Side-chain changes in a nanobody designed against a DUF86 domain-containing protein

The starting design is a 117-residue nanobody (VHH) that sits against a mostly helical surface of its target, a DUF86 domain-containing protein. Every structure and binding outcome described here comes from computational prediction rather than measurement.

Target sequence: MTSIDIIENKRSAIEKYLKILKTYKKYSQKIIKQNVTLKGAVERYLYLVIQSAIDLAEAVISFKNLRKPTEYRETFEILFEEHLIPNSLKEKLIKMTGFRNVVAHDYTKLDFAVVYNVLKNRLVDIQQFSVAIKKQFKL

Starting design: EVQLVESGGGLVQPGGSLTLSCAASGFTFSSSIMAWYRQAPGKKRELVAYILPGDLDYYMKSVKGRFTISRDNAKNSVYLQMNSLRAEDTAVYYCAAVILANGLQYWGQGTLVTVSS

Computed backbone of the complex, before any changes:
Amino acid sequence: MTSIDIIENKRSAIEKYLKILKTYKKYSQKIIKQNVTLKGAVERYLYLVIQSAIDLAEAVISFKNLRKPTEYRETFEILFEEHLIPNSLKEKLIKMTGFRNVVAHDYTKLDFAVVYNVLKNRLVDIQQFSVAIKKQFKL
Amino acid sequence: EVQLVESGGGLVQPGGSLTLSCAASGFTFSSSIMAWYRQAPGKKRELVAYILPGDLDYYMKSVKGRFTISRDNAKNSVYLQMNSLRAEDTAVYYCAAVILANGLQYWGQGTLVTVSS
């Protein structure tokens, strides 16, 4: 599998999870919050789409032989340094790594209003990242 | 009409194994979240496991490593493989589906699993 194929595979995973999450975006906060299975699925897919964005950033860093990140947020800092994404998108993606870390460590202490806001309002940031990489590598 | 029909319950000895099946109809199965719940006598119904459309699964702590949820989209069926069964696993087991179209959860009738020597 070539390095370009790896980048497209990681981007494809983002698109898959975004498609699923956009359908769940239609549900009210009450519907999701009241159903433990649906709430769990939404939280899991949010985790997965953000992790896939990190994985895509790491694949790009490896393909371009850039400096190696020491933590997840640094992956997006490196892409900004290399003029692959704008500062505004970098800032938004870094906040998403913070959200992903909270979801990974303790679901029970996460305010569901925060989860719902990410679902409703922040998926576009990940979509913009996927599109930026698509353009960069002519995919 | 949404239908979920469980089967495979019965009496089994501690340490034994059992496979539950749930046949689904009346909705797009491949895009749904499928789940197993259980309700022991005198207790609230609790989530045991769920499986996402992409075959990613989740298990409650007490069954992780012993139970395996799986789905077969061609047969519109979800399964629960239960190994190393314990008396505390005795319950009525319910199949459930969260349907993508409306986000609502639907229930099967339940199948009884009794773990006793």

Numbering is sequential along each chain and follows no antibody scheme. In CDR1, binder I33 rests against target Y24, T37, L38 and A41. In CDR2, binder Y50 lies on target T37 and G40 and hydrogen-bonds to the latter's backbone, while binder L52 meets target A41, R44 and Y45. Framework residues Y37 and L47 cover target V36, and the former hydrogen-bonds to target T37.

In CDR3, binder V98 contacts target T37 and L38, and binder L100 contacts target T23 and Y24. The backbones of binder L100 and G103 hydrogen-bond to target Y27, and binder Q105 both touches and hydrogen-bonds to target N35. Each design below adds a mutation to the best so far, called the incumbent.

Relative to the starting design, I to W at position 33 makes the nanobody a much poorer predicted binder. The isoleucine nestles among target Y24, T37, L38 and A41, whereas the mutant cannot be placed reliably. The indole may be too large for this space.

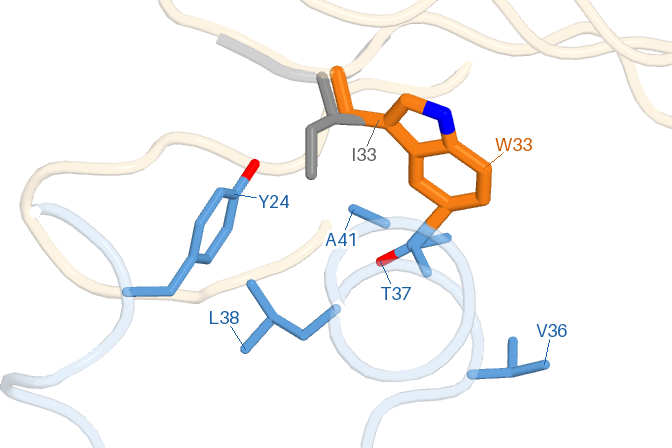
I to W at position 33, with the old side chain in gray, the new in orange, and target Y24, V36, T37, L38 and A41 in blue. These views use one predicted model apiece and draw its polar contacts as dashes; the text counts only contacts that most of the models share.

According to the prediction, V to I at position 98 makes the binder far worse at holding the target. Valine lies against target T37 and L38, and with isoleucine no dependable complex emerges. The mutation adds only a methylene group, which suggests a close fit at this CDR3 site.

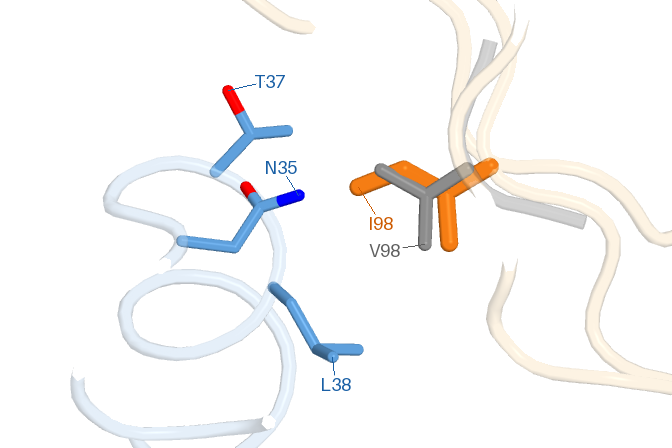
V to I at position 98, beside target N35, T37 and L38.

L to Y at position 52 likely makes the nanobody a much looser binder than the incumbent. Leucine meets target A41, R44 and Y45, but the mutant's placement is uncertain. A long, rigid ring may fit this helical surface less well than a branched aliphatic chain.

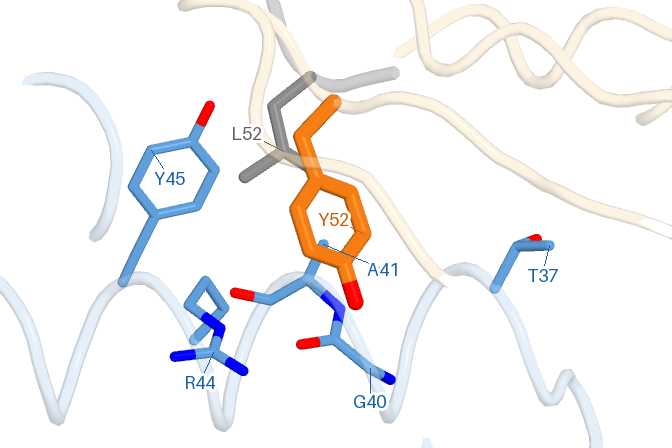
L to Y at position 52, with target T37, G40, A41, R44 and Y45.

If P to R at position 53 is introduced, the predicted verdict for binding is improvement. The CDR2 proline only grazes target Y45. Arginine lies along target I20, hydrogen-bonds to target T23 and uses its backbone to bond to target Y45, while binder L100 gains a backbone hydrogen bond to target K26. A long aliphatic stem with a polar tip plausibly suits neighboring nonpolar and hydroxyl groups. This design becomes the incumbent.

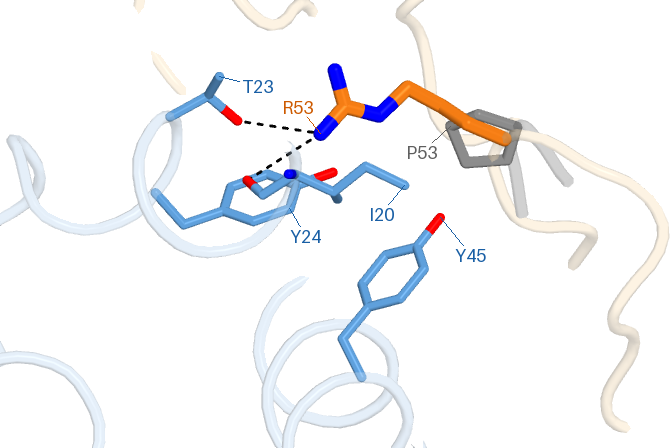
P to R at position 53, with target I20, T23, Y24 and Y45.

Relative to the new incumbent, the design with G to T at position 103 probably binds far worse. In the incumbent this CDR3 glycine just brushes target Y27, I31, N35 and L38, and threonine leaves no trustworthy pose. The loop may need glycine's small size or backbone freedom.

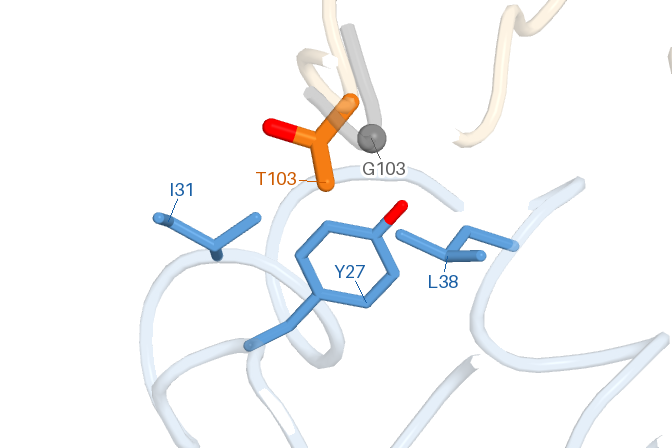
G to T at position 103, near target Y27, I31 and L38.

Compared with the incumbent, L to D at position 52 makes the nanobody a poorer predicted binder. Aspartate keeps contact with target Y45 and hydrogen-bonds to target Y24 and Y45, but gives up leucine's packing against target A41 and R44. Some contacts form elsewhere, yet binder I33 loses target L38 and A41, and binder Y37 loses target V36. The added polar bonds apparently do not repay the lost nonpolar packing.

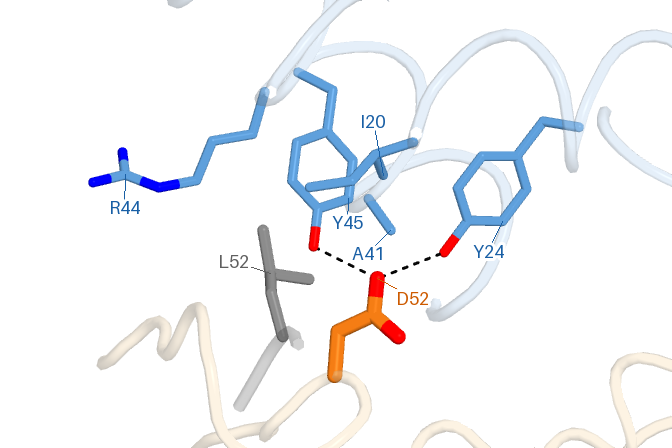
L to D at position 52, with target I20, Y24, A41, R44 and Y45.

In the prediction, L to K at position 100 makes the binder worse at holding the target. Leucine rests on target T23 and Y24, with backbone hydrogen bonds to target K26 and Y27, whereas lysine merely skims target Y27. Binder A101 picks up target K26, but binder Y37 and Y50 lose contacts. A charged chain seems a poor substitute for this hydrophobic anchor.

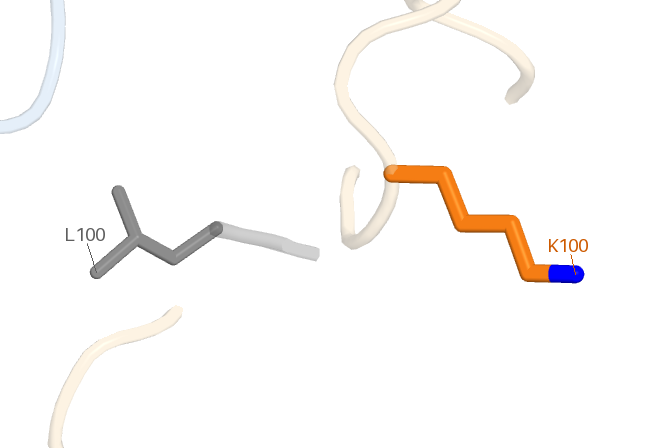
L to K at position 100, with the old binder laid onto the new pose and no target residue close enough to draw.

D to G at position 55 likely gives a looser binder than the incumbent. Neither residue contacts the target steadily, so direct contacts do not explain the result. Binder I33 loses target L38 and A41, and binder R53 loses its bond to target T23, perhaps because glycine makes CDR2 more flexible.

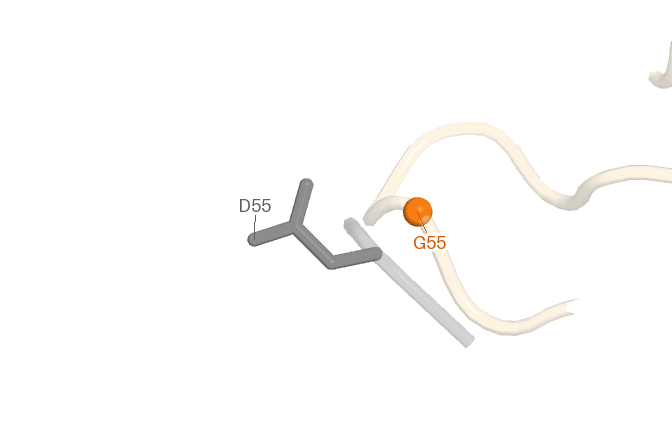
D to G at position 55, with no target residue near enough to draw.

If A to L at position 35 is introduced, the computed verdict is severe impairment. The CDR1 alanine makes only glancing contact with target T37, and the mutant has no reliable placement. Leucine may crowd the target or the binder's own neighboring side chains.

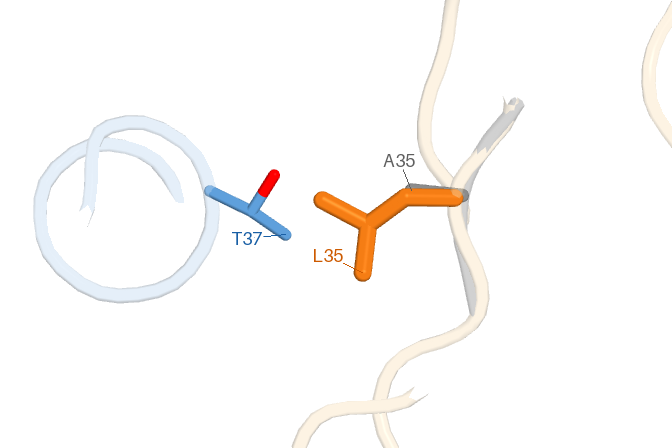
A to L at position 35, with the variant laid onto the earlier design's pose beside target T37.

Relative to the incumbent, the design with G to D at position 54 probably binds far better. Glycine has no lasting target contact, whereas aspartate both lies against target Y45 and hydrogen-bonds to it. Binder R53 gains a hydrogen bond to target Y24 and loses its backbone bond to target Y45. Binder I33 also releases target Y24, and binder L52 releases target R44. A short carboxylate is a natural partner for a tyrosine hydroxyl and may help position the adjacent arginine. This design, carrying R53 and D54, becomes the incumbent.

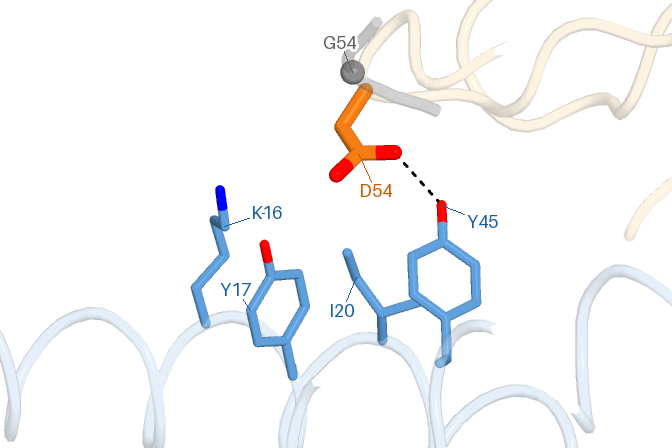
G to D at position 54, with target K16, Y17, I20 and Y45.

Against this incumbent, Y to W at position 58 makes the nanobody a roughly equivalent predicted binder. Either aromatic ring only brushes target R44, so this CDR2 side chain appears peripheral. The mutation is not kept.

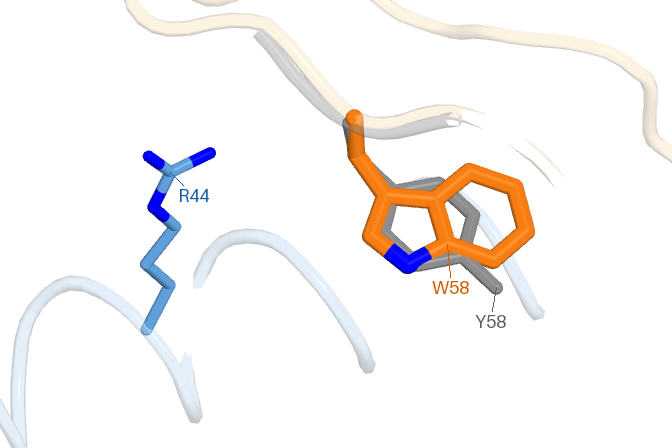
Y to W at position 58, near target R44.

According to the prediction, L to D at position 52, now in the presence of binder D54, makes the binder far worse at holding the target. Leucine contacts target A41 and Y45, while aspartate touches and hydrogen-bonds to the tyrosine alone. Despite gains elsewhere, binder D54 loses target Y45 and binder R53 loses its bond to target Y24. The nearby carboxylates may repel each other or compete for the tyrosine, which could explain the larger penalty this time.

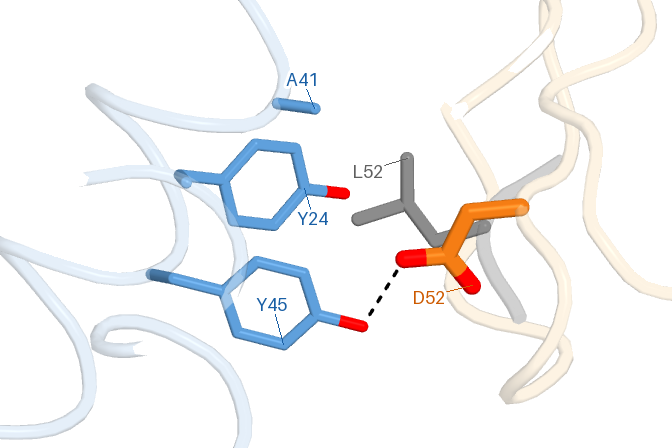
L to D at position 52, with target Y24, A41 and Y45.

N to I at position 102 likely makes the nanobody a much looser binder than the incumbent. Asparagine grazes target Y27 and I31 and isoleucine grazes only the former, so local contacts explain little. The effect may be indirect: although binder L56 gains target R44, binder R53 loses its bonds to target T23 and Y24, and binder L100 loses target T23.

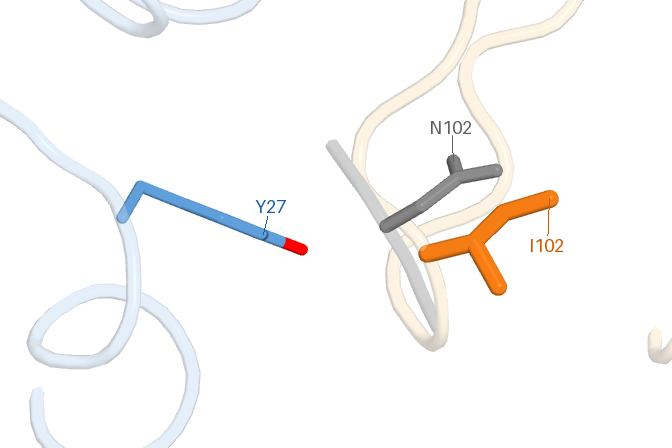
N to I at position 102, near target Y27.

If I to S at position 33 is introduced, the expected result is impaired binding. Isoleucine presses against target T37 and L38, whereas serine scarcely reaches target Y24 and T37. Binder L56 gains target R44 and Y45, but binder L100 loses target Y24. Together with the tryptophan result, this suggests a site suited to a medium-sized hydrophobic residue.

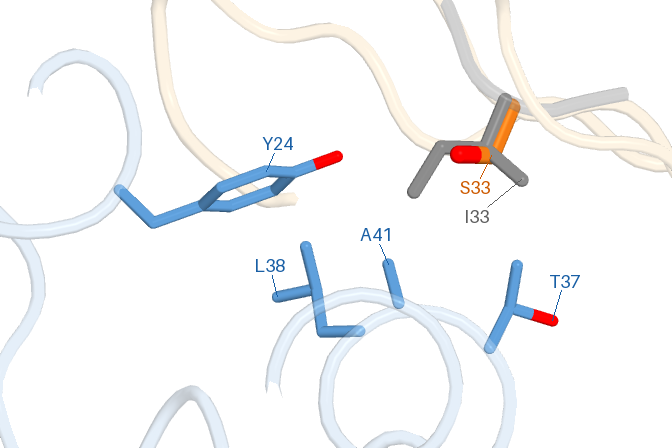
I to S at position 33, with target Y24, T37, L38 and A41.

Relative to the incumbent, the design with R to Y at position 53 probably binds far worse. Tyrosine preserves the contact with target I20 but lacks arginine's hydrogen bonds to target T23 and Y24. Binder L52 regains target R44, while binder L100 and Q105 lose their packing against target T23 and N35, respectively. Covering the isoleucine seems insufficient without arginine's far-reaching hydrogen-bond donors.

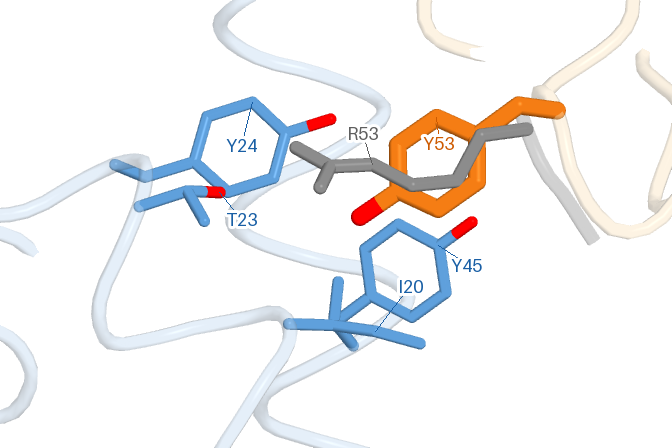
R to Y at position 53, with target I20, T23, Y24 and Y45.

Compared with the incumbent, I to L at position 99 gives an approximately equivalent predicted binder. Both isomers make only marginal contact with target Y27, so the branching of this CDR3 side chain seems unimportant. The incumbent stands.

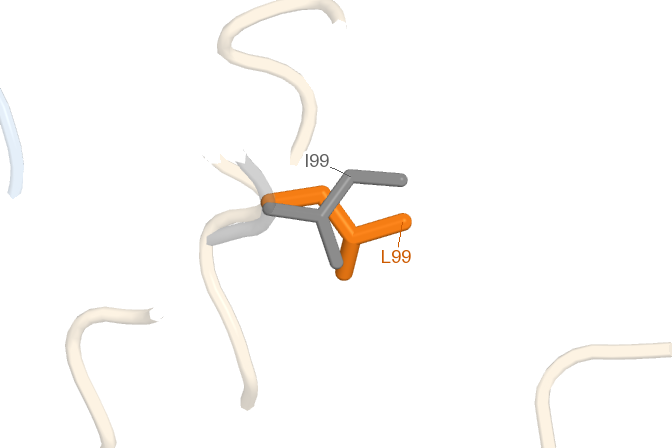
I to L at position 99, with no target residue within drawing distance.

By the prediction, L to K at position 52 makes the binder far worse at holding the target. Leucine sits on target A41 and Y45, and lysine yields no credible complex. Placing a charge on this patch, near target R44, may be costly, consistent with leucine also outperforming aspartate and tyrosine.

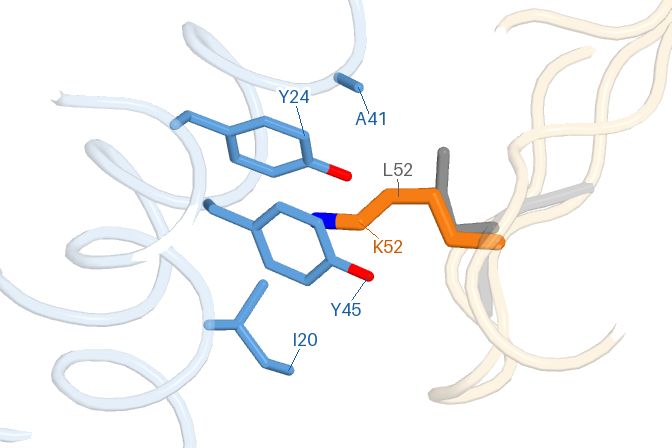
L to K at position 52, with the variant laid onto the earlier design's pose among target I20, Y24, A41 and Y45.

D to E at position 54 likely makes the nanobody a much looser binder than the incumbent. Glutamate still hydrogen-bonds to target Y45 but no longer lies against it. Binder I33 regains target Y24, while binder R53 loses its bonds to target T23 and Y24 and binder L100 loses target T23. Because the charge is unchanged, the extra length is the probable cause.

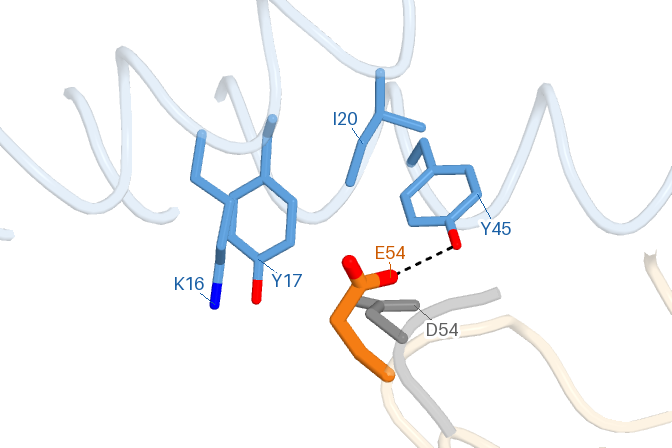
D to E at position 54, with target K16, Y17, I20 and Y45.

The best design overall carries P to R at position 53 and G to D at position 54. It is predicted to bind far better than the start, and its interface is modelled with confidence.

Final design: EVQLVESGGGLVQPGGSLTLSCAASGFTFSSSIMAWYRQAPGKKRELVAYILRDDLDYYMKSVKGRFTISRDNAKNSVYLQMNSLRAEDTAVYYCAAVILANGLQYWGQGTLVTVSS

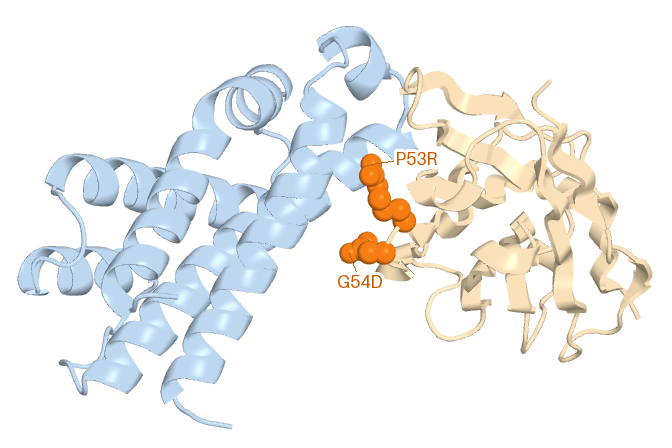
The whole final complex, with the target in pale blue, the binder in pale orange, and the changed binder side chains R53 and D54 as orange spheres.

For this target, the predictions favor closely fitted aliphatic residues beside a precise polar pair. The pair is binder R53, long enough to cross target I20 and hydrogen-bond to target T23 and Y24, and binder D54, a short acid set against target Y45. The aliphatic contacts come from binder I33 on target T37 and L38, binder L52 on target A41 and Y45, binder V98 on target L38, and binder L100 on target T23 and Y24. Binder Y37, L47, Y50 and Q105 and the backbone of binder D57 complete the interface, though none is varied here.

The predictions tolerate conservative swaps at binder positions 58 and 99. They disfavor added bulk at 33, 35, 98 and 103, a small polar residue at 33, charge or tyrosine at 52, lysine at 100, tyrosine at 53 and a longer acid at 54. They also favor keeping binder D55 and N102, even though these make little or no contact with the target.